# Mutating an antibody Fv against a bacterial Roadblock/LAMTOR2 domain-containing protein

Target sequence: MARNLNDSCRAILDDVPDAMGCGIVDLSTGMLLGAHHIVPYFTQAYLDAVAAAAVDMYRGKNVKRIEDLLSKARGKPVKDSFEEIFISTPQTFHFMKIIKEKQSVLVLITRKTTNQGMGWAAVRNAVTDVASIM

Starting Fv, with the heavy (H:) and light (L:) chains each numbered sequentially: VH: QVQLQQPGAELVKPGTSMKLSCKASGYTFTDYFMHWVKQRPGQGLEWIGMIDPEYDSAKYNENFKSKATLTVDKSSSTAYMQFSSLTSEDSAVYYCVRLIKEPTESSPDFDYWGQGTTLTVSS VL: DIVLTQSPASLAVSLGQRATISCRASESLDFYGVNFLHWYQQKPGQPPKLLIFRATNLASGIPVRFSGSGSRTDFTLTINPVEADDVATYYCHQSLFLPYTFGSGTKLEIK

Modelled complex:
């Protein structure tokens, strides 16, 4: 049972085989609201860089340009539309999901041996619990 | 003067359970993961698992999940490894070793090891 | 699990000569330009002692005659010149992915 956002991140790592780190990013400030990791190279500097990247992916200039063009084409506002993002690197999977109405993103980083379905299930289940303590 | 103090030797009978200790001093206990490593005579090193003493959260090598339980006592800065149902295959030297949770570029890997506990399981 | 294959299993080297020990990983140990491969020395009755961390960094108090090189899957520990105090077993270790693993060891002797 999670007592705070750091503990929420720890609980997610316990549920996902080969999970490496988890963070909750405030999209308005770029700050980590909570984080937990079990590998020595996930320094604060690295986690801060991941947080900055998440902000760019959800709220950056390119996303806003896409949303502006869609808004014009539809005649209705399209804003803050990205929900889930998956990134595969040579060594890691990144599962990212918006935490609705909290202007925040949950980020889970795993080895590529992680079952992707389990990774998504963990993230999708966790955002409800995380939102309830925000 | 970082120090990880372990008992030197333990002799136990098969089928018993037992708890090995590793008392830390000279550093902030919750800033480091505590790892445990097994070495049988004339053989290499085998990683058992690790524990985050801040959250009392452990991860295990699959080979040891049914054999070992890792715990900590934050008030005494002591890590423990408890064995279930010992066999002669468990006779080995057991090391505790710390790893910093937030490394810098100059931070070493496993830098301070306990002296090891020689466990002998004998009928 | 990442397998670390050390070679040779043992070697005998004359005092003053160079010793070279190889460690090959079954998967790359590189993470964004940093290699999580480490070298340890172990003498009988003692715990392992850190020599080299993250492939190339000399640990505090270790003589400069020890050096590490390599990246990704292929790593080398070099002792030059070899001294009598270097008689020991040497292990490589990876700390990139759980479970952490060790090489099977290389026993160094003086001829």
């Amino acid at each position: 049972m999670a007592r705070n956002l750091n503990d929420s991140c720890r609980a997610i790592l316990d549920d996902v085989p080969d999970a490496m780190g988890c963070g909750i990013v405030d999209l308005s400030t770029g700050m980590l609201l909570g984080a937990h990791h079990i590998v020595p190279y996930f320094t604060q500097a690295y986690l801060d860089a991941v947080a900055a990247a998440a902000v760019d992916m959800y709220r950056g200039k390119n996303v806003k340009r896409i949303e502006d063009l869609l808004s014009k084409a539809r005649g209705k506002p399209v804003k803050d539309s990205f929900e889930e993002i998956f990134i595969s690197t040579p060594q890691t999977f990144h599962f990212m999901k918006i935490i609705k109405e909290k202007q925040s993103v949950l980020v889970l980083i795993t080895r590529k041996t992680t079952n992707q379905g389990m990774g998504w299930a963990a993230v999708r289940n966790a955002v409800t619990d995380v939102a309830s303590i925000m | 003067q970082v120090q990880l103090q372990q008992p030197g030797a333990e002799l136990v009978k098969p089928g018993t359970s037992m708890k090995l200790s590793c008392k830390a001093s000279g550093y902030t206990f919750t800033d480091y993961f505590m790892h445990w490593v097994k070495q049988r005579p004339g053989q290499g090193l085998e990683w058992i698992g690790m524990i985050d003493p801040e959250y009392d959260s452990a991860k295990y090598n699959e080979n040891f999940k049914s054999k070992a339980t890792l715990t900590v006592d934050k008030s005494s800065s002591t890590a423990y490894m408890q064995f279930s149902s010992l066999t002669s295959e468990d006779s080995a030297v057991y090391y505790c070793v710390r790893l910093i949770k937030e490394p810098t570029e100059s931070s070493p890997d496993f830098d301070y090891w306990g002296q090891g506990t020689t466990l002998t399981v004998s009928s | 699990d990442i397998v670390l294959t050390q070679s040779p299993a043992s070697l005998a080297v004359s005092l003053g000569q160079r010793a070279t020990i190889s460690c090959r990983a079954s998967e790359s140990l590189d993470f964004y330009g940093v290699n999580f491969l480490h070298w340890y020395q172990q003498k009988p009755g003692q715990p392992p002692k850190l020599l080299i961390f993250r492939a190339t960094n000399l640990a505090s108090g270790i003589p400069v005659r020890f050096s590490g090189s390599g990246s990704r899957t292929d790593f080398t520990l070099t002792i030059n010149p070899v001294e009598a105090d270097d008689v020991a077993t040497y292990y490589c270790h990876q700390s990139l992915f759980l479970p952490y693993t060790f090489g099977s060891g290389t026993k160094l002797e003086i001829k």

Every structure and outcome below was computed by a model, and none was measured in an assay.

## Around the target's I38–T43 loop

L:F36R made the Fv a better predicted binder than the starting design, which served as the first reference. The phenylalanine in CDR-L1 had rested against Y41 (residues without a prefix are the target's), and the arginine kept that contact. Arginine can lay its flat, charged tip against an aromatic ring, which may have suited this tyrosine. However, H:K101 and H:E102 lost their hydrogen bonds to H37, so the contacts gave no clear account of the gain. The mutant became the reference.

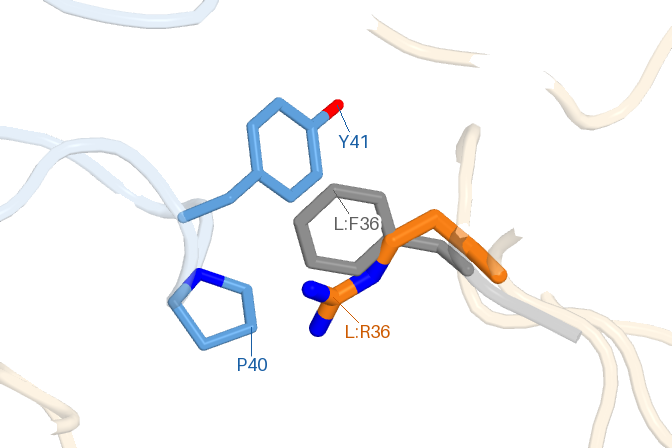
L:F36R beside P40 and Y41, with the old side chain in gray, the new one in orange and target residues in blue. Each close-up shows one of several predicted models, with close polar atoms joined by dashes; a bond that most other predictions lack is treated as absent in the text.

H:I100A left computed binding about where it was. The isoleucine in CDR-H3 had only grazed P40, and the alanine did the same, while H:P103 slipped away from T43. The larger side chain was apparently contributing little to the interface. The reference kept its isoleucine.

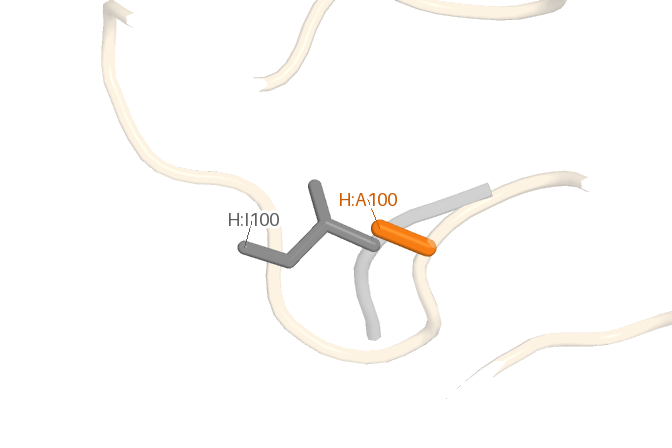
H:I100A, with no target residue near enough to be drawn.

## The H36–P40 stretch and its flanking helices

With H:Y55R, computed binding fell sharply. The tyrosine in CDR-H2 had lain against N6 and R10 on a target helix and H36 on a strand. The model could not place the arginine with confidence, so there were no reliable new contacts to compare. Losing the ring and bringing a positive charge near R10 were both plausible costs, and the mutation was dropped.

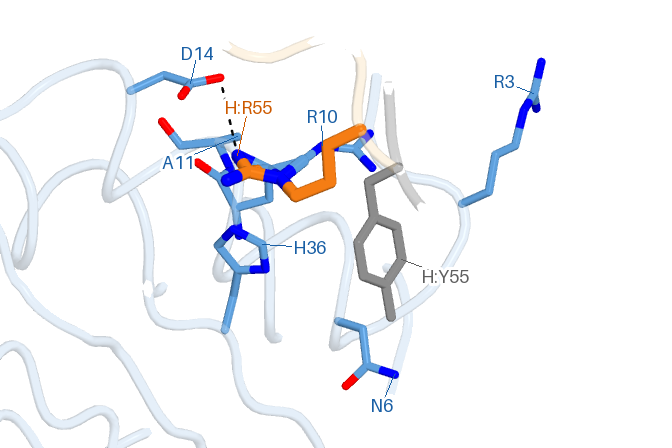
H:Y55R with surrounding target residues, including N6, R10, D14 and H36.

H:F33W was expected to enhance affinity greatly. In CDR-H1, the phenylalanine had reached only I38, whereas the tryptophan spread along H37, I38, V39 and P40. H:E102 also regained its hydrogen bond to H37 and formed another to the backbone of Q44. The broader indole ring probably covered this largely nonpolar stretch more completely, and may have helped to seat CDR-H3 beside it. This mutant became the reference, carrying L:F36R with it.

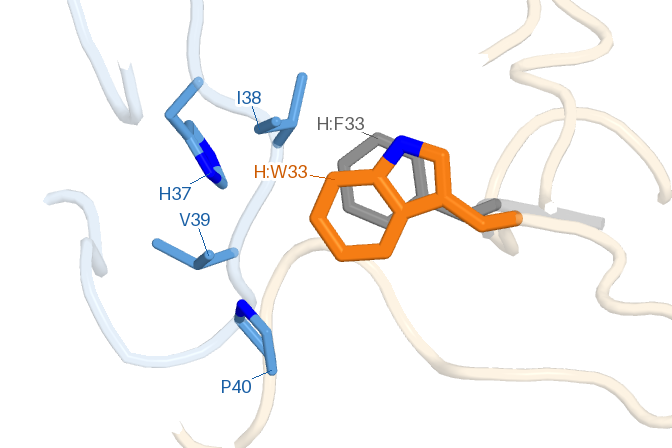
H:F33W alongside H37, I38, V39 and P40.

H:L99M made no appreciable difference to predicted binding. Methionine sat against P40 just as the CDR-H3 leucine had, suggesting that either nonpolar side chain could cover the proline ring. Elsewhere, H:K59 lost a hydrogen bond to the backbone of L13 and H:P103 lost contact with T43, at no evident cost. Leucine was retained.

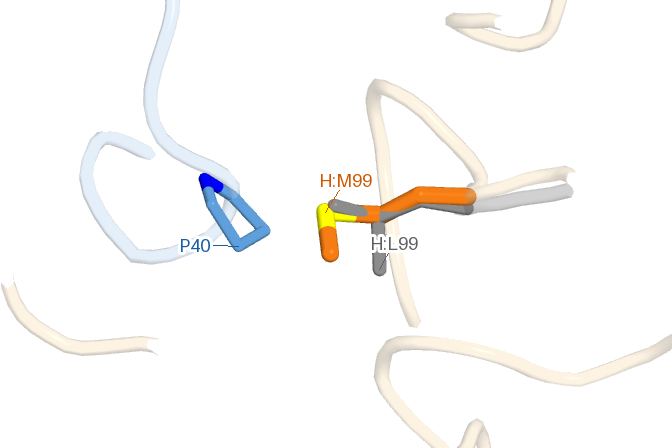
H:L99M next to P40.

Computed binding went up with H:E102W. The glutamate in CDR-H3 had hydrogen-bonded to H37 and the backbone of Q44. Tryptophan gave up those bonds and instead nestled against H37, T43, Q44 and L47. The backbone of H:K101 recovered its bond to H37 and L:F31 gained contact with M20 and T92, although the H:K59 bond to L13 and the H:P103 contact with T43 were lost.

A charged group pays a price for leaving water, which its hydrogen bonds may barely repay. An aromatic ring that could shield the nonpolar L47 seemed a better fit for this site. The mutation was added to the reference.

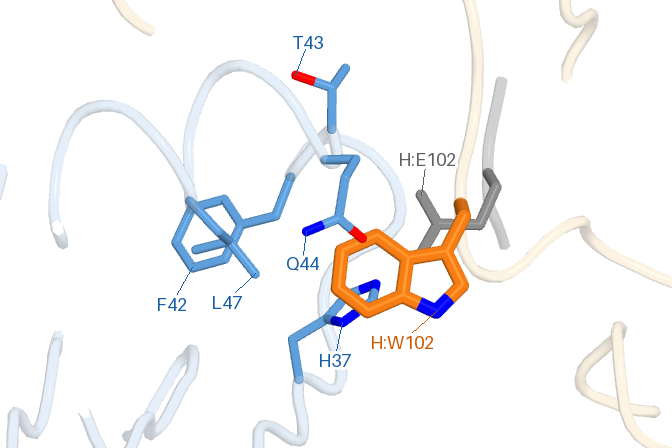
H:E102W among H37, F42, T43, Q44 and L47.

H:Y55D produced a poorer predicted binder. In this reference the tyrosine touched D7, R10 and H36; the short aspartate lost that packing and put a negative charge close to D7. H:P103 picked up Y41 and L:F97 picked up D18 and A19, while L:L96 lost its packing against Y41. Repulsion from D7 may have contributed, but since arginine had also fared badly, the missing ring was the simpler shared explanation. The tyrosine stayed.

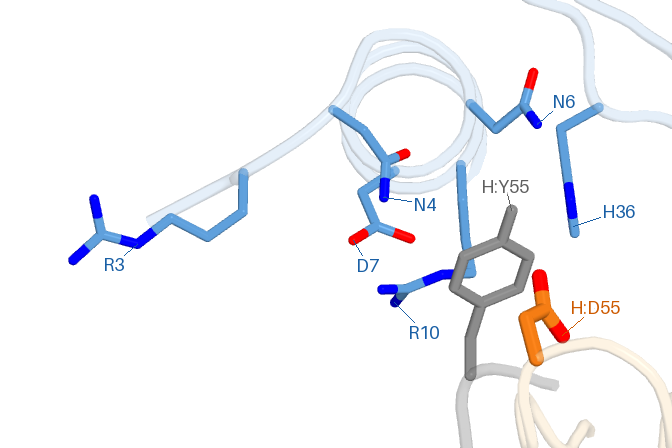
H:Y55D with nearby target residues, including N6, D7, R10 and H36.

## CDR-L3 and CDR-H3 at the target surface

By the model, L:L96M was about as likely to bind as the reference. Both leucine and methionine leaned on Y41 and hydrogen-bonded to it through their backbone. A backbone bond can survive a side-chain swap, and methionine offers a similar amount of nonpolar surface, so little seemed to have changed at this CDR-L3 position. The mutation was not carried forward.

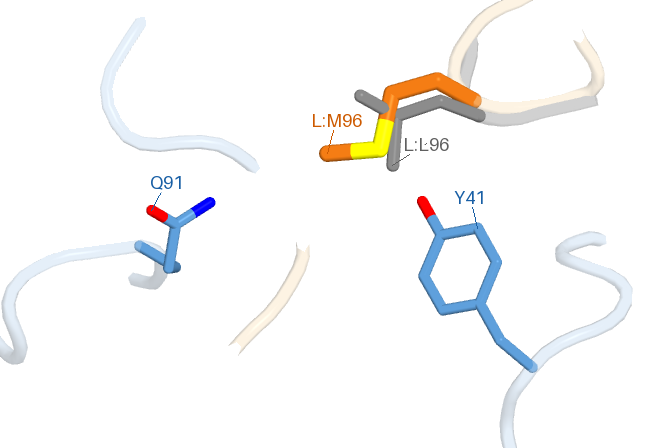
L:L96M near Y41 and Q91.

H:W102F also left predicted affinity essentially unchanged. Phenylalanine kept the tryptophan's contacts with H37 and L47 but did not reach T43 or Q44, and H:P103 gained contact with Y41. This suggested that the useful feature at H:102 was a ring against H37 and L47, with the extra reach of the indole mattering less. Tryptophan remained in the reference.

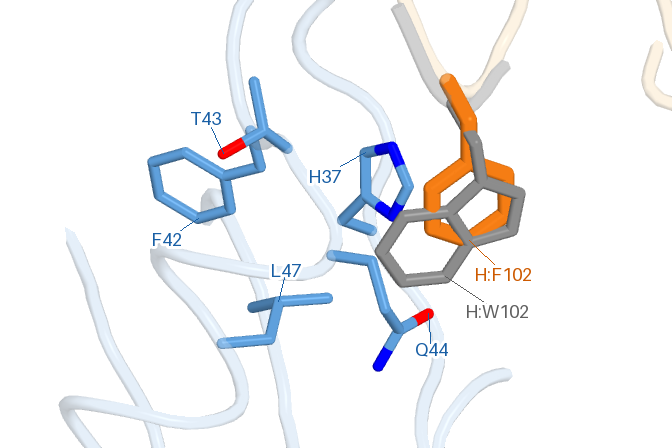
H:W102F with H37, F42, T43, Q44 and L47 around it.

L:F97Q was expected to reduce affinity. The CDR-L3 phenylalanine had lain against R111, in a target loop, and glutamine still touched that residue, so the contacts alone did not explain the decline. One possibility was that an aromatic face pairs more favorably with arginine than a flexible amide does. The mutation was discarded.

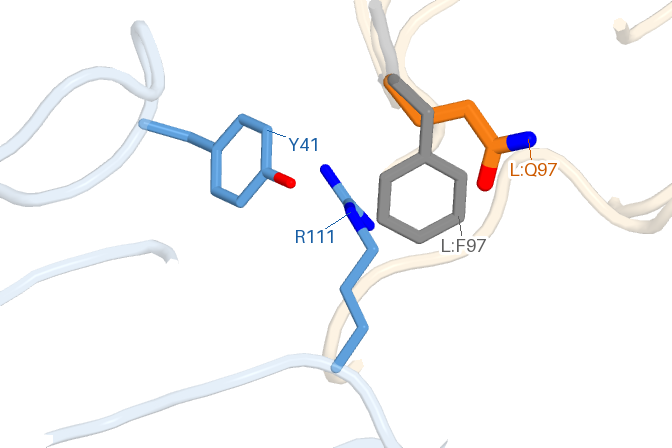
L:F97Q near Y41 and R111.

L:Y100H was much less likely to bind, according to the model. The tyrosine in CDR-L3 had pressed against P40, whereas histidine held no consistent contact with the target. L:F31 also lost Q91, while H:M50 gained I38. Proline rings often stack well on tyrosine, and the smaller, more polar histidine probably could not supply the same surface. The reference was unchanged.

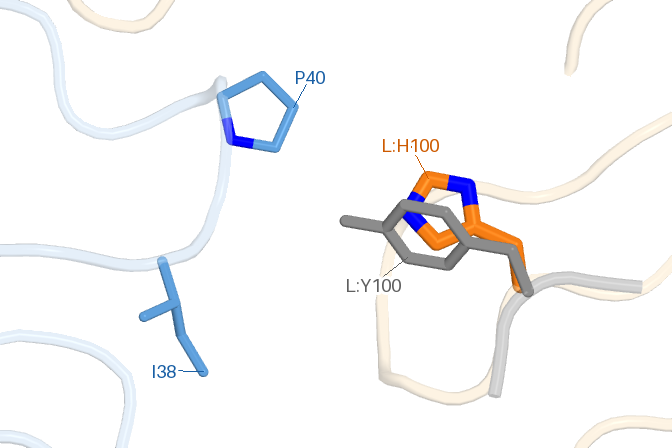
L:Y100H near I38 and P40.

H:L99Q lowered computed binding. Where leucine had sat firmly against P40, glutamine only brushed it. L:Y100 lost its own contact with the proline, and H:D109 came up against it instead. Together with the neutral methionine result, this suggested that P40 favored nonpolar neighbors, and that the exact shape at H:99 mattered less than its polarity. Leucine was kept.

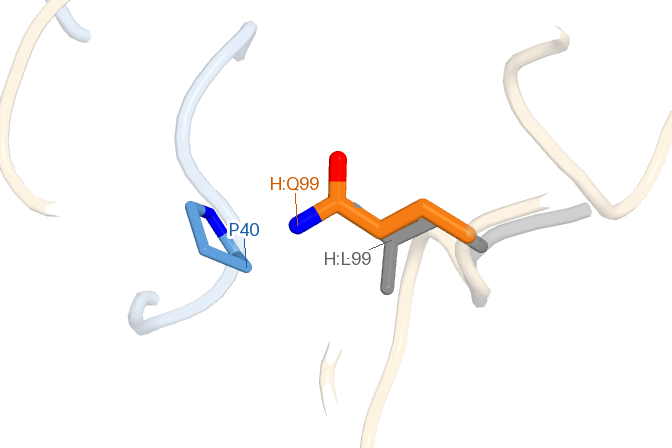
H:L99Q beside P40.

## CDR-L1 and the target's Q91 loop

L:Y32N gave a better predicted binder. The tyrosine had hydrogen-bonded to T89 and T92, rested against Q91 and bonded to Q91 through its backbone. Asparagine made only glancing contact with Y46 and Q91, and no new contacts appeared elsewhere. The contacts therefore did not explain the improvement. The bulky ring may have been awkward to accommodate despite its bonds, but that remained a guess. The mutant became the reference, now combining L:F36R + H:F33W + H:E102W + L:Y32N.

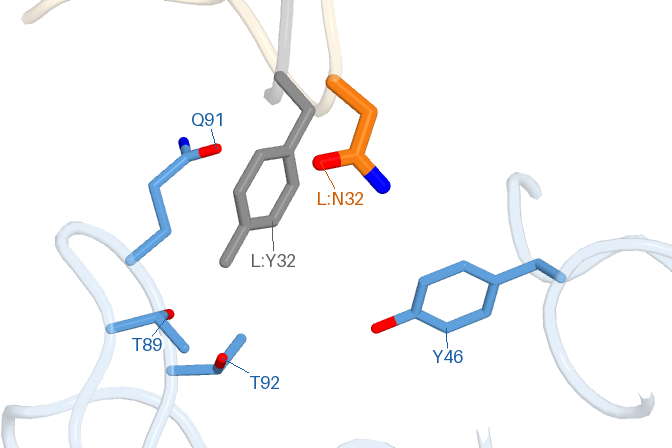
L:Y32N with Y46, T89, Q91 and T92.

## The H36 and P40 patches

Computed binding went down with H:Y55K. The tyrosine had spanned D7, R10 and H36. Lysine lay against N6 and H36 and hydrogen-bonded to H36 and the backbone of A35. In addition, H:S57 gained contact with R10, H:P103 with Y41 and L:F97 with D18. These new interactions apparently did not make up for a ring against the helix, and the mutation was set aside.

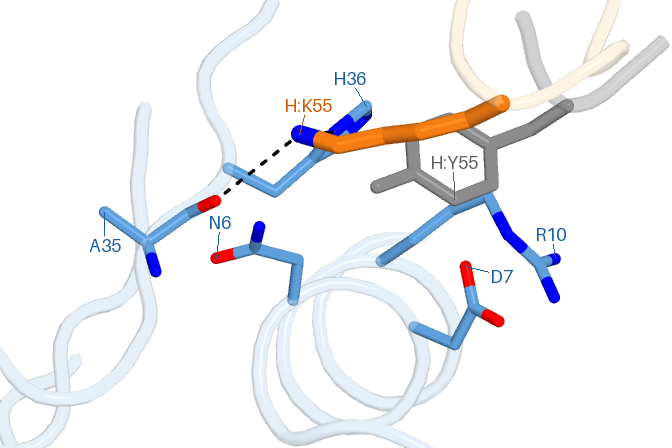
H:Y55K among N6, D7, R10, A35 and H36.

L:Y100H, now made on the reference containing L:Y32N, was again expected to reduce affinity, though less severely than before. As earlier, tyrosine's contact with P40 gave way to a histidine with no stable partner on the target, and H:M50 gained I38. Seeing the same loss in both backgrounds strengthened the inference that the tyrosine mattered for covering P40. It was retained.

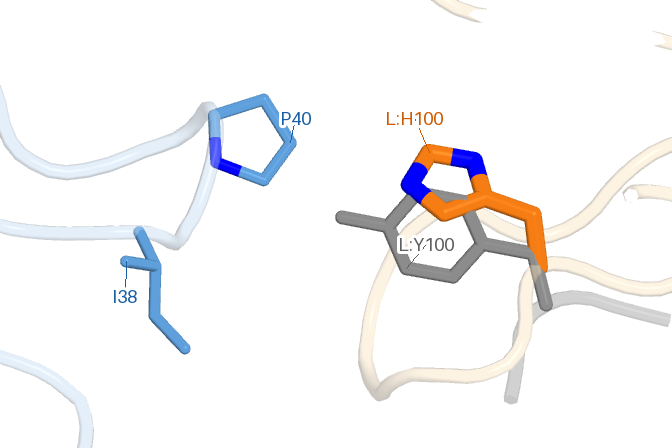
L:Y100H with I38 and P40.

H:Y55E was a poorer predicted binder than the reference. Glutamate touched H36 and hydrogen-bonded to it, but it lost the tyrosine's packing against D7 and R10 and placed its negative charge near D7. H:M50, H:P103 and L:F97 gained contacts with I38, Y41 and D18 respectively, while L:L96 lost its packing against Y41. The mutation was not kept.

Both positive and negative side chains had thus lowered computed binding at H:55. A neutral ring probably suited a patch that holds the opposite charges of D7 and R10, although with only charged replacements tested, the cost of adding charge could not be separated from that of removing the ring.

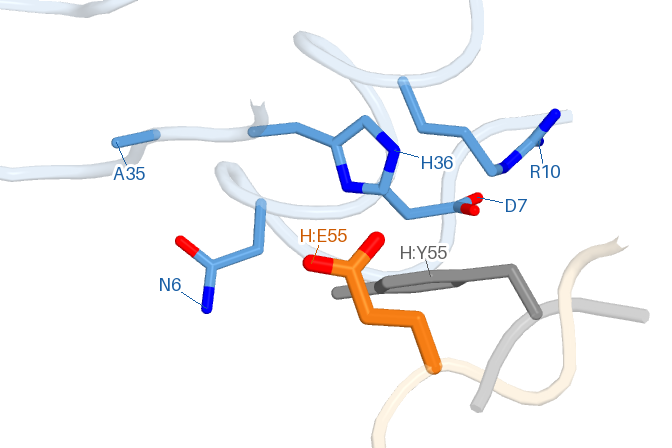
H:Y55E among N6, D7, R10, A35 and H36.

## What this target wants from a binder

The best design was H:F33W + H:E102W + L:Y32N + L:F36R. It was a far better predicted binder than the starting Fv, and its interface was modelled with confidence.

Final sequence: VH: QVQLQQPGAELVKPGTSMKLSCKASGYTFTDYWMHWVKQRPGQGLEWIGMIDPEYDSAKYNENFKSKATLTVDKSSSTAYMQFSSLTSEDSAVYYCVRLIKWPTESSPDFDYWGQGTTLTVSS VL: DIVLTQSPASLAVSLGQRATISCRASESLDFNGVNRLHWYQQKPGQPPKLLIFRATNLASGIPVRFSGSGSRTDFTLTINPVEADDVATYYCHQSLFLPYTFGSGTKLEIK

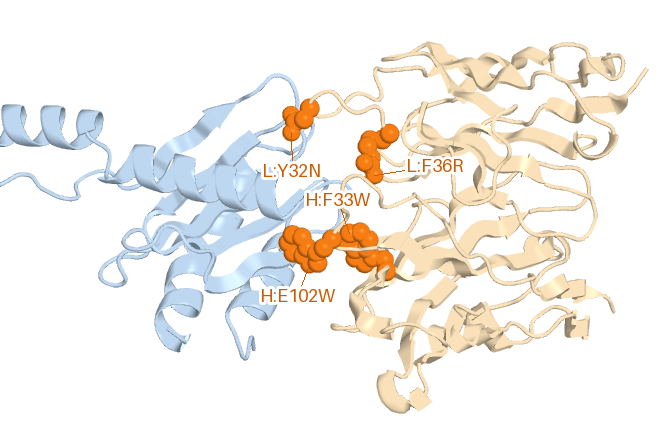
The final complex, with the target in pale blue, the Fv in pale orange and the side chains that differ from the start as orange spheres.

The predictions favored aromatic and nonpolar cover over the target's H37–P40 stretch. Tryptophan at H:33 gave the largest gain, and P40 was best served by tyrosine at L:100 together with leucine or methionine at H:99. Beside these, H:102 favored a ring against H37 and L47, with tryptophan and phenylalanine about equal. Tyrosine at H:55 was preferred against D7, R10 and H36, as was phenylalanine at L:97 against R111.

At Y41, the model accepted leucine or methionine at L:96 and preferred arginine to phenylalanine at L:36. It also preferred the smaller asparagine at L:32, while H:100 tolerated alanine. The final model further showed L:F31 against M20, Y41, F42, Q91 and T92, and a salt bridge from H:K59 to D14, but neither position was mutated, so their value was untested.

The changes to avoid, by these predictions, were a charge of either sign at H:55, more polar replacements beside P40 at H:99 or L:100, and glutamine in place of the ring at L:97. Extra hydrogen bonds were a poor guide to computed binding, which more often followed well-placed rings and nonpolar side chains.